# Mutations in an antibody Fv directed at a Bacteroidales DUF6140 family protein

The binder covered a surface made mostly of loops on its target, a DUF6140 family protein from Bacteroidales. One loop offered aromatic and aliphatic side chains interspersed with polar ones, while a second led into a strand rich in charged residues. All structures and binding effects described here were computed, and none should be taken as an experimental finding.

Target sequence: MALFKVSVIRSYRGPSVVIEPGMSVQVSQFQLIDPVCFNGGQSVQDAFMRIYGIDLKKAGLLNVAYLRSERIG

Starting Fv: VH: QVQLVQSGAEVRKPGASTKVSCKASGYGVEYATFHWVRQAPGQGLEWMGIIDYRFDTTTYAQKLQGRVTMTRDTSTSTVYMELSSLRSEDTAVYYCARNNVEPPYPNDGFAYWGQGTLVTVSS VL: QSVLTQPSSVSGTPGQRVTISCSGSSSNIGVFLVNWYQQLPGTAPKLLIYGNSNRPSGVPDRFSGSKSGTSASLAISGLQSEDEADYYCAAVDISTASFVFGGGTKLTVL

Predicted starting complex, target first:
């Protein structure tokens, strides 16, 4: 298992969603692929929904234009 | 545009090693995961392993563990697959592939493929 | 034998709809997304469907994917002679900690 920190790197302000640099989540997974790409980014989507109440997929924000992953363990 | 260009065909004797290169260009190379996939004549696709370009970390198919090594060279944007102790059943076309990291829908599908490298193992 | 089971061949006539099945388990298709690849004779594979049902740019909408339980299906409507190829399903498999391909299905257009 690898632990990743996935951080917002670009602001977005939409009708129902706001994200800003400084927001982040931690996700773990057994594959070493970028969590934003692995399995449709589902772990990142679920973590942002749980922590911030934000549906990244619906807002079109689940991608590397807005998010940066770092392996932290 | 994303492009993967592989090294040329090789002929090797049993017991030797082969090292196939895959030079990458285009959007998102630094975020991509690269896979190696081989296909023996008349057979299906066989996944060999994964190298994460950014993290320089690898996972190999269990049947190849101990014989395969995948590396990358960030100065040339190239990934490598080395297979040692070659046998006749290692004769195959070897492909590199990578995922799409472009917005809005990055995913783990193998969106881009190299042209393939035929490696022939014969005595 | 592949952990993802596909029929070895399917056939159809131009204009028909055909389906290609991919049978897996709770260690792969049951929990992970399915991708599909098309391989024309003498060429590298091409990503046809990702994330169960999404088409990459340039793939016609007559190709569609779906997943139910531990099985996935690729449907090709309006079958054309250029669709004659090998088709592979693929998924992550947690029991082997790897990406796995189905055994492949040869589609013949009669």
């Amino acid at each position: 298992m690898a632990l990743f920190k996935v951080s917002v790197i670009r602001s977005y302000r939409g009708p129902s969603v706001v994200i800003e640099p400084g927001m982040s989540v931690q996700v773990s997974q057994f594959q070493l692929i970028d969590p934003v790409c692995f399995n449709g980014g589902q772990s990142v989507q679920d973590a942002f929904m749980r922590i911030y109440g934000i549906d990244l997929k619906k807002a079109g924000l689940l991608n590397v234009a807005y998010l940066r992953s770092e392996r932290i363990g | 545009q994303v492009q993967l260009v592989q090294s040329g065909a090789e002929v090797r004797k049993p017991g030797a090693s082969t090292k196939v290169s895959c030079k990458a260009s285009g959007y998102g190379v630094e975020y991509a995961t690269f896979h190696w996939v081989r296909q023996a004549p008349g057979q299906g696709l066989e996944w060999m392993g994964i190298i994460d370009y950014r993290f320089d970390t690898t996972t190999y198919a269990q049947k190849l563990q101990g014989r395969v090594t995948m590396t990358r060279d960030t100065s040339t944007s190239t990934v490598y697959m080395e297979l040692s102790s070659l046998r006749s059943e290692d004769t195959a076309v070897y492909y590199c592939a990578r995922n799409n990291v472009e917005p809005p829908y990055p995913n783990d599908g193998f969106a881009y493929w190299g042209q393939g490298t035929l490696v022939t193992v014969s005595s | 034998q592949s952990v993802l089971t596909q029929p070895s061949s399917v056939s159809g006539t131009p204009g028909q709809r055909v389906t290609i099945s991919c049978s897996g388990s709770s260690s792969n298709i049951g929990v992970f997304l399915v991708n599909w690849y098309q391989q024309l004779p003498g060429t590298a594979p091409k990503l046809l469907i990702y994330g169960n049902s999404n088409r990459p740019s340039g793939v016609p909408d007559r190709f569609s994917g779906s997943k139910s339980g531990t099985s996935a299906s690729l449907a090709i409507s309006g079958l054309q002679s250029e669709d004659e190829a090998d088709y592979y399903c693929a998924a992550v498999d947690i029991s082997t900690a790897s990406f796995v391909f189905g055994g492949g299905t040869k589609l013949t257009v009669l």

Binder residues carry the prefix H: (heavy chain) or L: (light chain), and target residues have none. Numbering is sequential along each chain.

Initially, CDR-H3 lay against C37, N39 and N63, and the light chain covered F30, F38 and N39. CDR-H1 and CDR-H2 reached L32 to D34 and the strand residues F4, R68, E70 and R71. Each variant was compared with its parent, the best design at that point.

## H:G28A and H:R54Q

One would expect the H:G28A/H:R54Q variant to bind about as tightly as the parent, which was retained. Position H:28 in CDR-H1 made no persistent contact in either form. In CDR-H2, glutamine replaced the arginine's salt bridge to D34 with a hydrogen bond to the S69 backbone. New contacts from nearby residues to Q31 and L32 may have helped offset the lost charge pair.

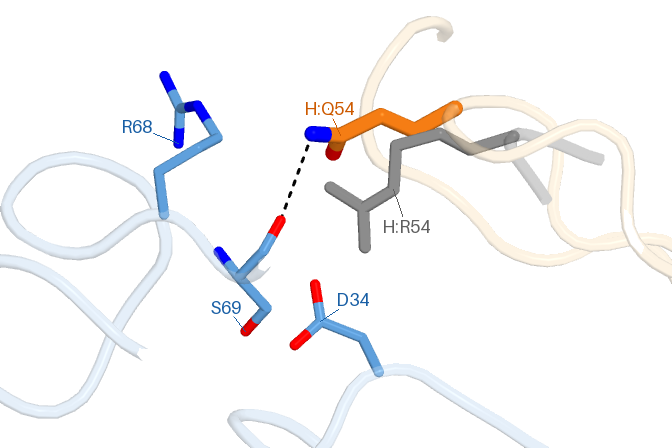
H:R54Q beside D34, R68 and S69, with the old side chain in gray, the new one in orange and target residues in blue. Dashes in these pictures mark polar contacts in a single prediction; a bond that most other predictions lack is treated as absent in the text.

## H:P106A

The binder with H:P106A was a stronger predicted hit and became the parent. This CDR-H3 proline had rested against N63, whereas alanine lay against V36. H:V101 also gained contact with V64, and L:V92 with F38. Removing the proline ring may have freed the backbone to settle more closely between the target loops.

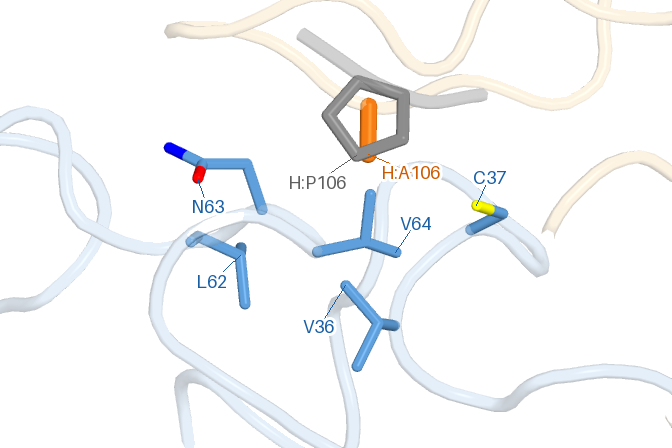
H:P106A with V36, C37, L62, N63 and V64.

## H:D52L

Under H:D52L, predicted affinity fell sharply, and the mutation was dropped. The CDR-H2 aspartate had hydrogen-bonded to the D34 backbone, which a leucine side chain cannot do. The variant could not be placed reliably on the target, so its contacts were unknown.

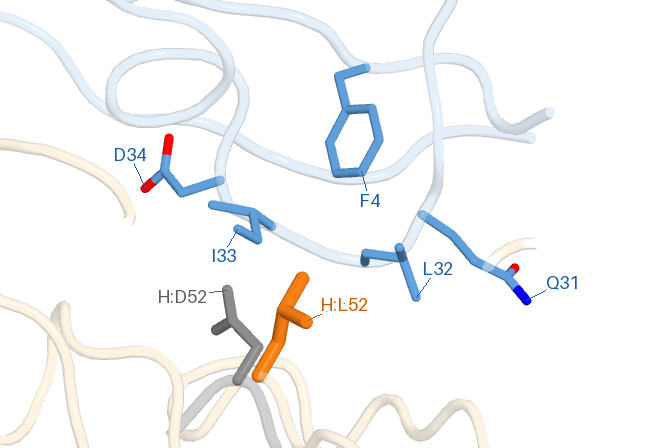
H:D52L with F4, Q31, L32, I33 and D34.

## L:V92A

L:V92A left modelled binding essentially flat and was not adopted. Both valine and alanine at this CDR-L3 position touched F38. L:F99 also met that ring in the variant, perhaps compensating for the smaller side chain.

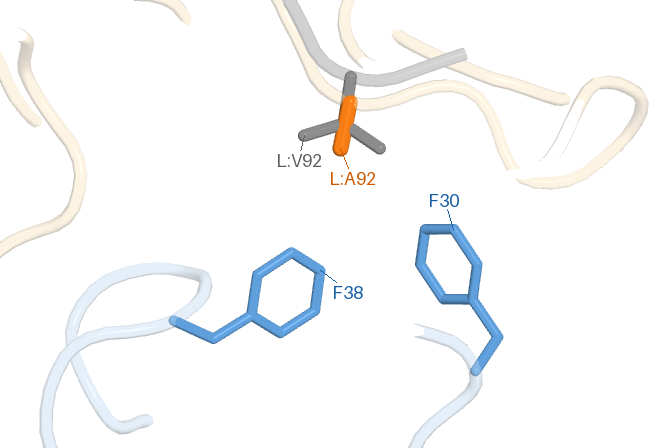
L:V92A beside F30 and F38.

## H:R54T and H:P104S

Following H:R54T and H:P104S, the complex showed severely impaired predicted binding, and neither was kept. H:R54 had hydrogen-bonded to the S69 backbone while lying near the similarly charged R68, and the backbone of H:P104 in CDR-H3 had bonded to N63. No dependable bound structure emerged. Threonine's shorter reach or the loss of proline's rigidity could have been responsible, but the two were not separated.

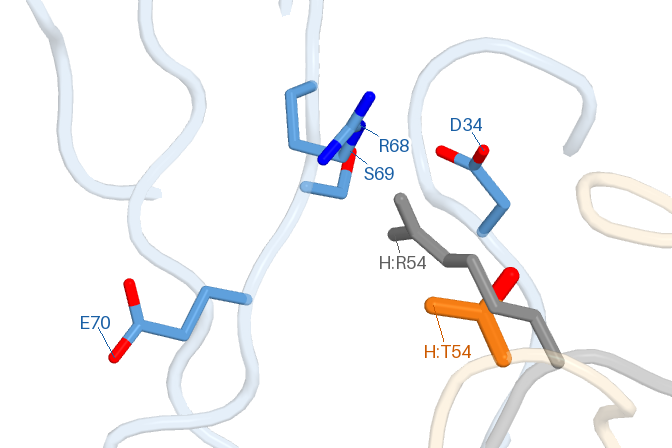
H:R54T with D34, R68, S69 and E70.

## H:Y31W

The H:Y31W variant was expected to bind about as tightly as the parent, which stayed in place. The CDR-H1 tyrosine had contacted V64 and R68 and hydrogen-bonded to the latter. Tryptophan kept only the V64 contact, suggesting that a large aromatic ring could serve without engaging R68.

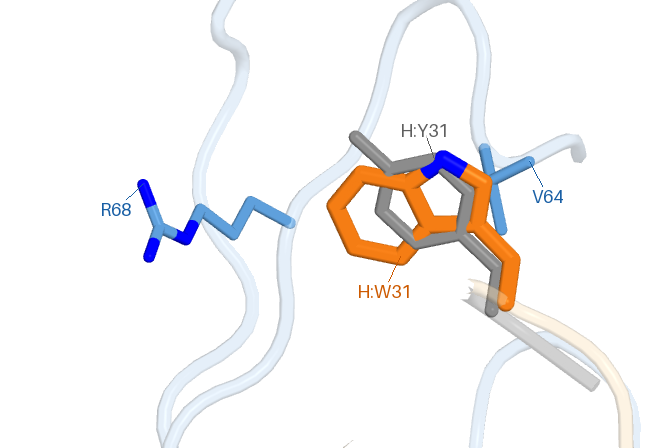
H:Y31W beside V64 and R68.

## H:N107H

With H:N107H, the binder was predicted to be a stronger hit, and the mutation was carried forward. The CDR-H3 asparagine had only grazed C37, and histidine made similarly light contact with C37 and G40. Elsewhere, H:V101 gained packing against C37 and a main-chain hydrogen bond with V64, H:P103 reached A65, and H:R54 no longer lay near R68. The benefit therefore seemed indirect, arising from better seating of the loop.

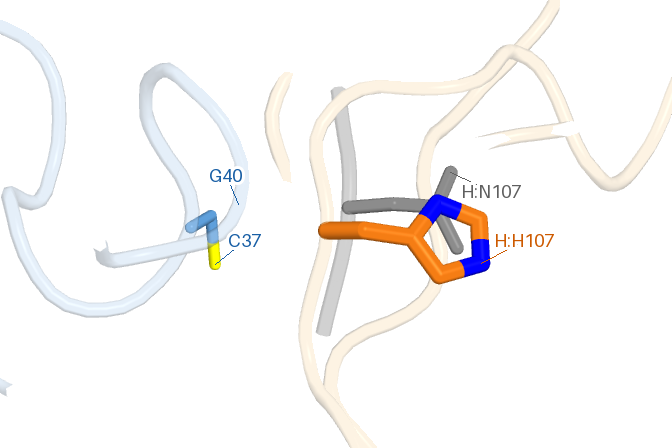
H:N107H beside C37 and G40.

## L:F32Q

Under L:F32Q, computed affinity held roughly steady, and the parent was kept. The CDR-L1 phenylalanine had lain against F38 and N39, while glutamine touched only N39. Aromatic contact with F38 from this position appeared dispensable.

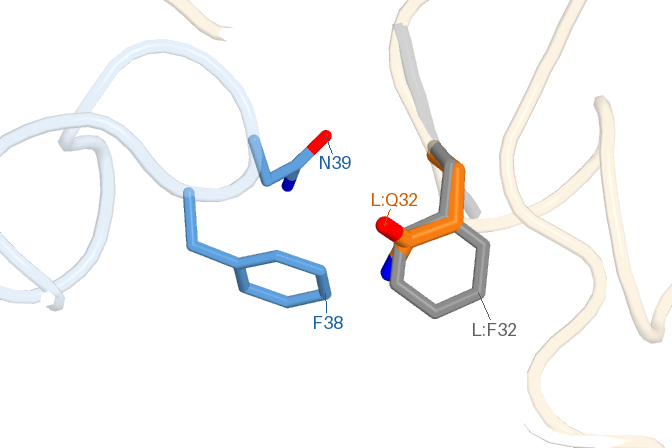
L:F32Q beside F38 and N39.

## H:P103D

H:P103D sent predicted binding far below the parent's and was discarded. The CDR-H3 proline had fitted against N63 and A65, and the variant had no reliable binding geometry. Aspartate probably loosened the loop or placed a charge where a compact nonpolar ring was better suited.

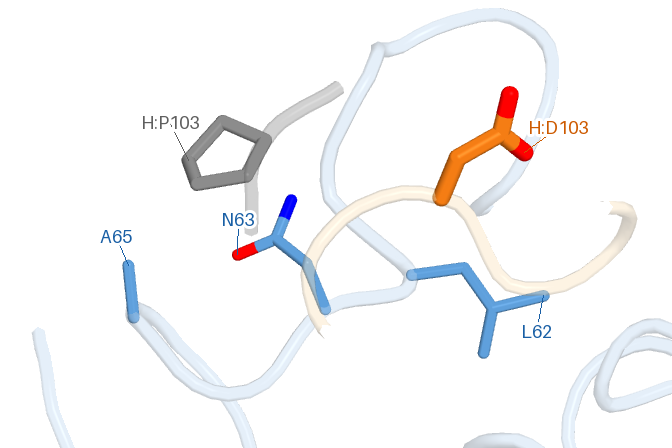
H:P103D, superimposed on the parent's pose, with L62, N63 and A65.

## H:Y105R

Following H:Y105R, modelled binding was largely unchanged, and the parent remained. Like tyrosine, arginine at this CDR-H3 position lay along K57, although it brought two positive charges together. Its long aliphatic stem may have preserved enough packing to make that tolerable. In CDR-H2, contact with L32 passed from H:T57 to H:I50 and H:T59, and H:D52 lost its bond to D34.

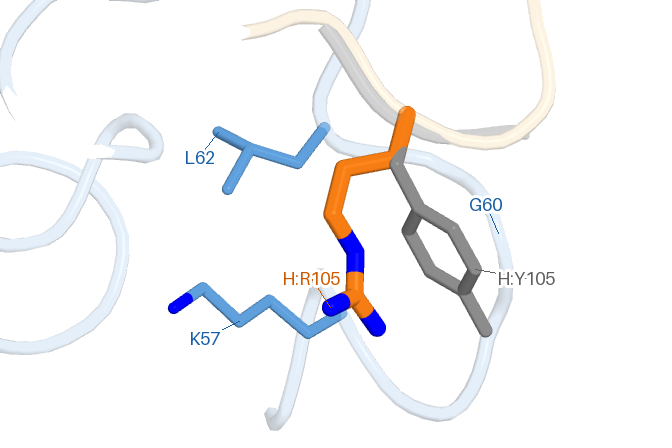
H:Y105R with K57, G60 and L62.

## H:V101I

One would expect the H:V101I variant to bind far more weakly than the parent, and it was not kept. The CDR-H3 valine had touched C37 and V64 and formed a main-chain hydrogen bond with V64. Isoleucine retained only the V64 packing, and H:P103 lost contact with A65. One extra carbon apparently sufficed to displace the loop from a tight site.

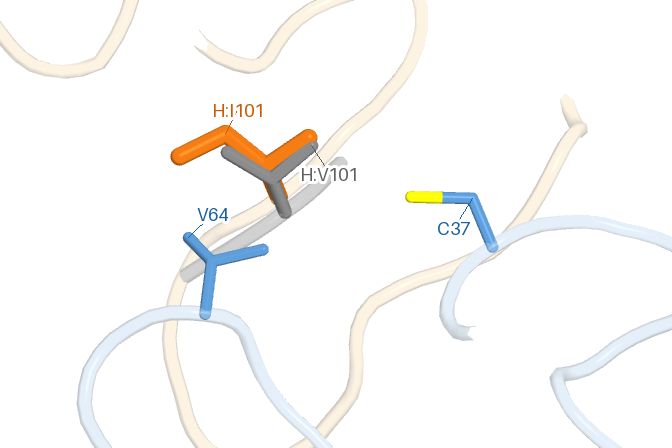
H:V101I beside C37 and V64.

## H:Y31M

The binder with H:Y31M was a weaker predicted hit and was set aside. Methionine still touched V64 and R68 but lacked the hydrogen bond to R68. Among other shifts, H:V101 lost C37 and H:R54 gained a salt bridge to D34. Because tryptophan had given up the same hydrogen bond without evident cost, loss of the aromatic ring was the likelier cause.

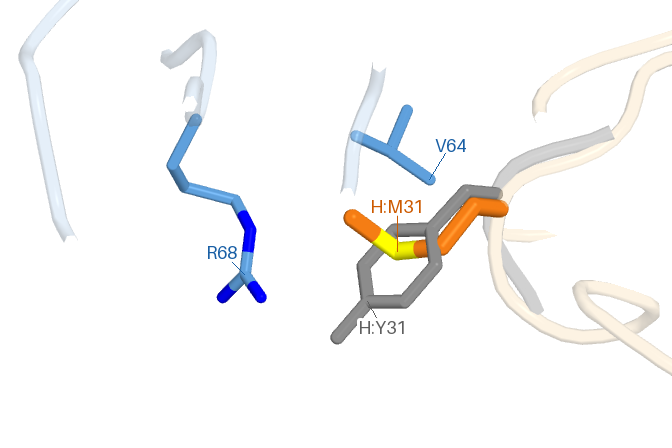
H:Y31M beside V64 and R68.

## H:T57V

Under H:T57V, predicted affinity stayed about level, leaving the parent in place. Valine, similar in shape to threonine, preserved this CDR-H2 position's packing against L32 but lost the hydrogen bond to its backbone. The bond from H:D52 to D34 also disappeared, so neither seemed essential.

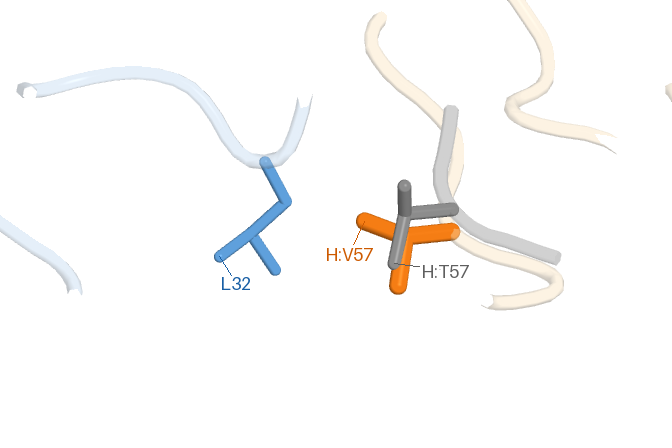
H:T57V beside L32.

## H:D52L in the H:N107H background

H:D52L on this later parent lowered computed binding steeply and was again rejected. Leucine lay against L32 and I33 instead of bonding to the D34 backbone, while H:T57 lost its hold on L32 and H:V101 lost C37. Other variants had shed the D34 bond harmlessly, so the damage more plausibly came from a bulkier, nonpolar side chain disturbing the surrounding fit.

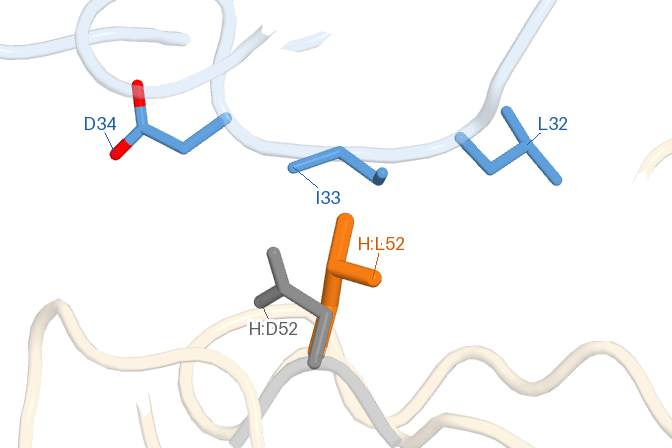
H:D52L with L32, I33 and D34.

## H:F55R

Following H:F55R, the complex showed impaired predicted binding, and phenylalanine was retained. This CDR-H2 ring had rested on F4 and D34. Arginine formed a salt bridge with D34 and hydrogen bonds to the side chain and backbone of S69, and contacts around L32 rearranged. The polar gains, which carry a cost in desolvation, apparently did not repay the lost aromatic packing.

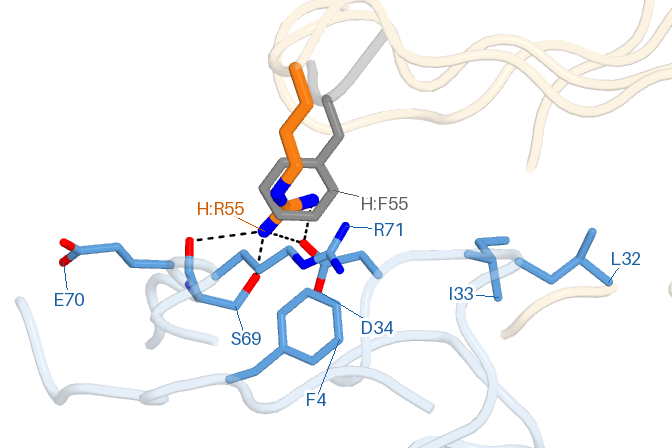
H:F55R with F4, L32, I33, D34, S69, E70 and R71.

## H:T33S and L:F32Q

The H:T33S/L:F32Q variant was expected to bind more tightly and became the parent. In CDR-H1, threonine had only brushed I33, whereas serine packed against it. L:Q32 again kept N39 and gave up F38. H:I50 took over contact with L32 from H:T57, H:R54 lay against R68 despite their like charges, and H:D52 and H:T57 lost their bonds to the target backbone.

Since L:F32Q alone had been neutral on the same parent, the gain probably required H:T33S, either by itself or in combination. Removing a methyl group may have allowed a closer approach to I33.

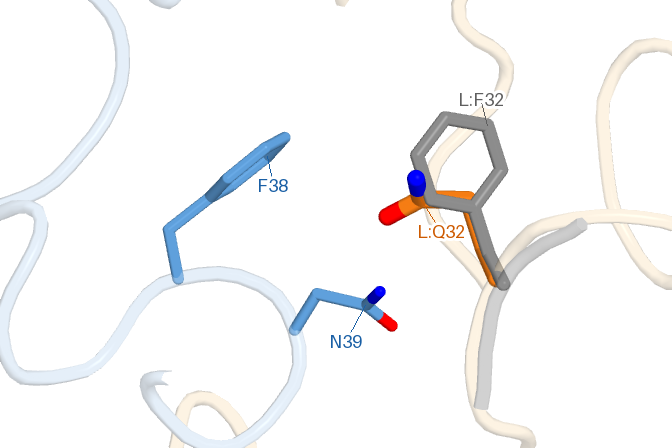
L:F32Q from the double variant, with F38 and N39.

## H:Y105F

The binder with H:Y105F was predicted to be a comparable hit and did not replace the parent. Tyrosine had contacted L62 in this background, while phenylalanine lay against K57. Neither the hydroxyl nor the exact packing partner appeared to matter much.

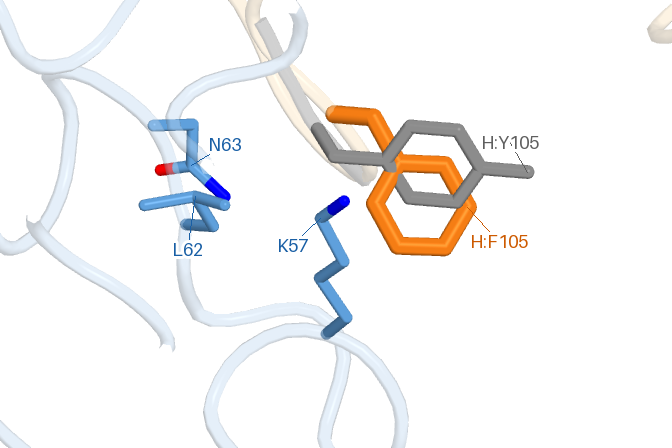
H:Y105F with K57, L62 and N63.

## H:P103H

Under H:P103H, modelled affinity dropped greatly, and proline was kept. The parent's ring had contacted N63 and A65, but no trustworthy complex was obtained with histidine. Together with the aspartate result, this suggested a need for proline's shape or backbone constraint, beyond simply avoiding negative charge.

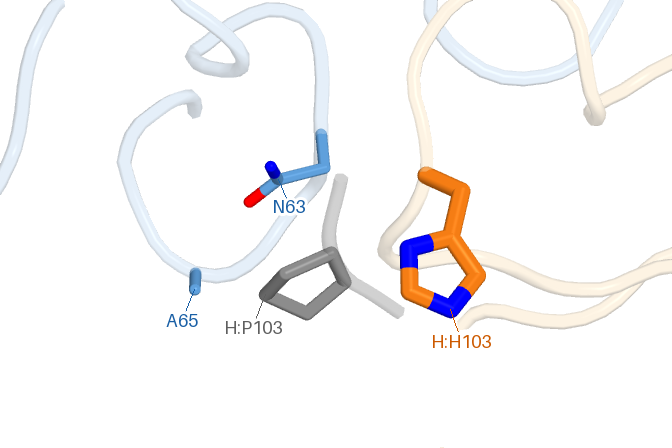
H:P103H beside N63 and A65.

## The final design and the target's preferences

The best design carried H:P106A, H:N107H, H:T33S and L:F32Q. It was predicted to bind far better than the starting Fv, and its interface was modelled with confidence.

Final Fv: VH: QVQLVQSGAEVRKPGASTKVSCKASGYGVEYASFHWVRQAPGQGLEWMGIIDYRFDTTTYAQKLQGRVTMTRDTSTSTVYMELSSLRSEDTAVYYCARNNVEPPYAHDGFAYWGQGTLVTVSS VL: QSVLTQPSSVSGTPGQRVTISCSGSSSNIGVQLVNWYQQLPGTAPKLLIYGNSNRPSGVPDRFSGSKSGTSASLAISGLQSEDEADYYCAAVDISTASFVFGGGTKLTVL

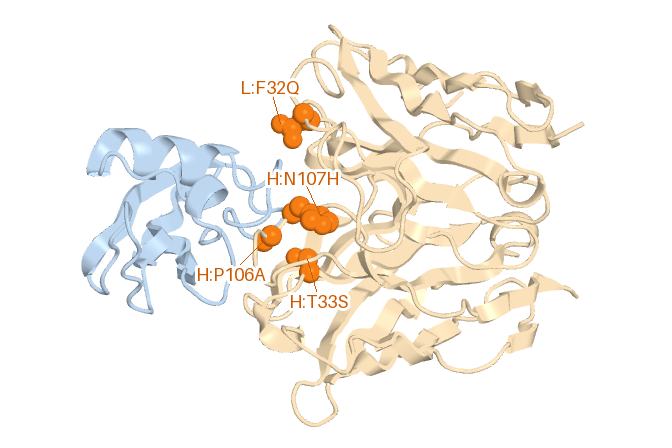
The final complex, with the target in pale blue, the binder in pale orange and side chains that differ from the start as orange spheres.

The predictions favored a CDR-H3 fitted closely to both target loops, with main-chain hydrogen bonds from H:V101 to V64, H:P104 to N63, H:A106 to L62 and H:D108 to C37. Compact side chains suited this arrangement: valine at H:101, proline at H:103 and alanine at H:106. Histidine at H:107 seemed to help indirectly.

Around that core, the predictions favored aromatic rings at H:31 against V64 and at H:55 against F4, aspartate over leucine at H:52, and serine at H:33 against I33, at least alongside L:Q32. CDR-L3 supplied nonpolar cover for F30, L32 and F38. Positions H:57, H:105, L:32 and L:92 tolerated the replacements tried.

The models disfavored extra bulk at H:101, leucine at H:52, either replacement of H:P103, the H:R54T/H:P104S pair, and loss of the ring at H:31 or H:55. On this surface, close fit and backbone pairing appeared to count for more than added salt bridges.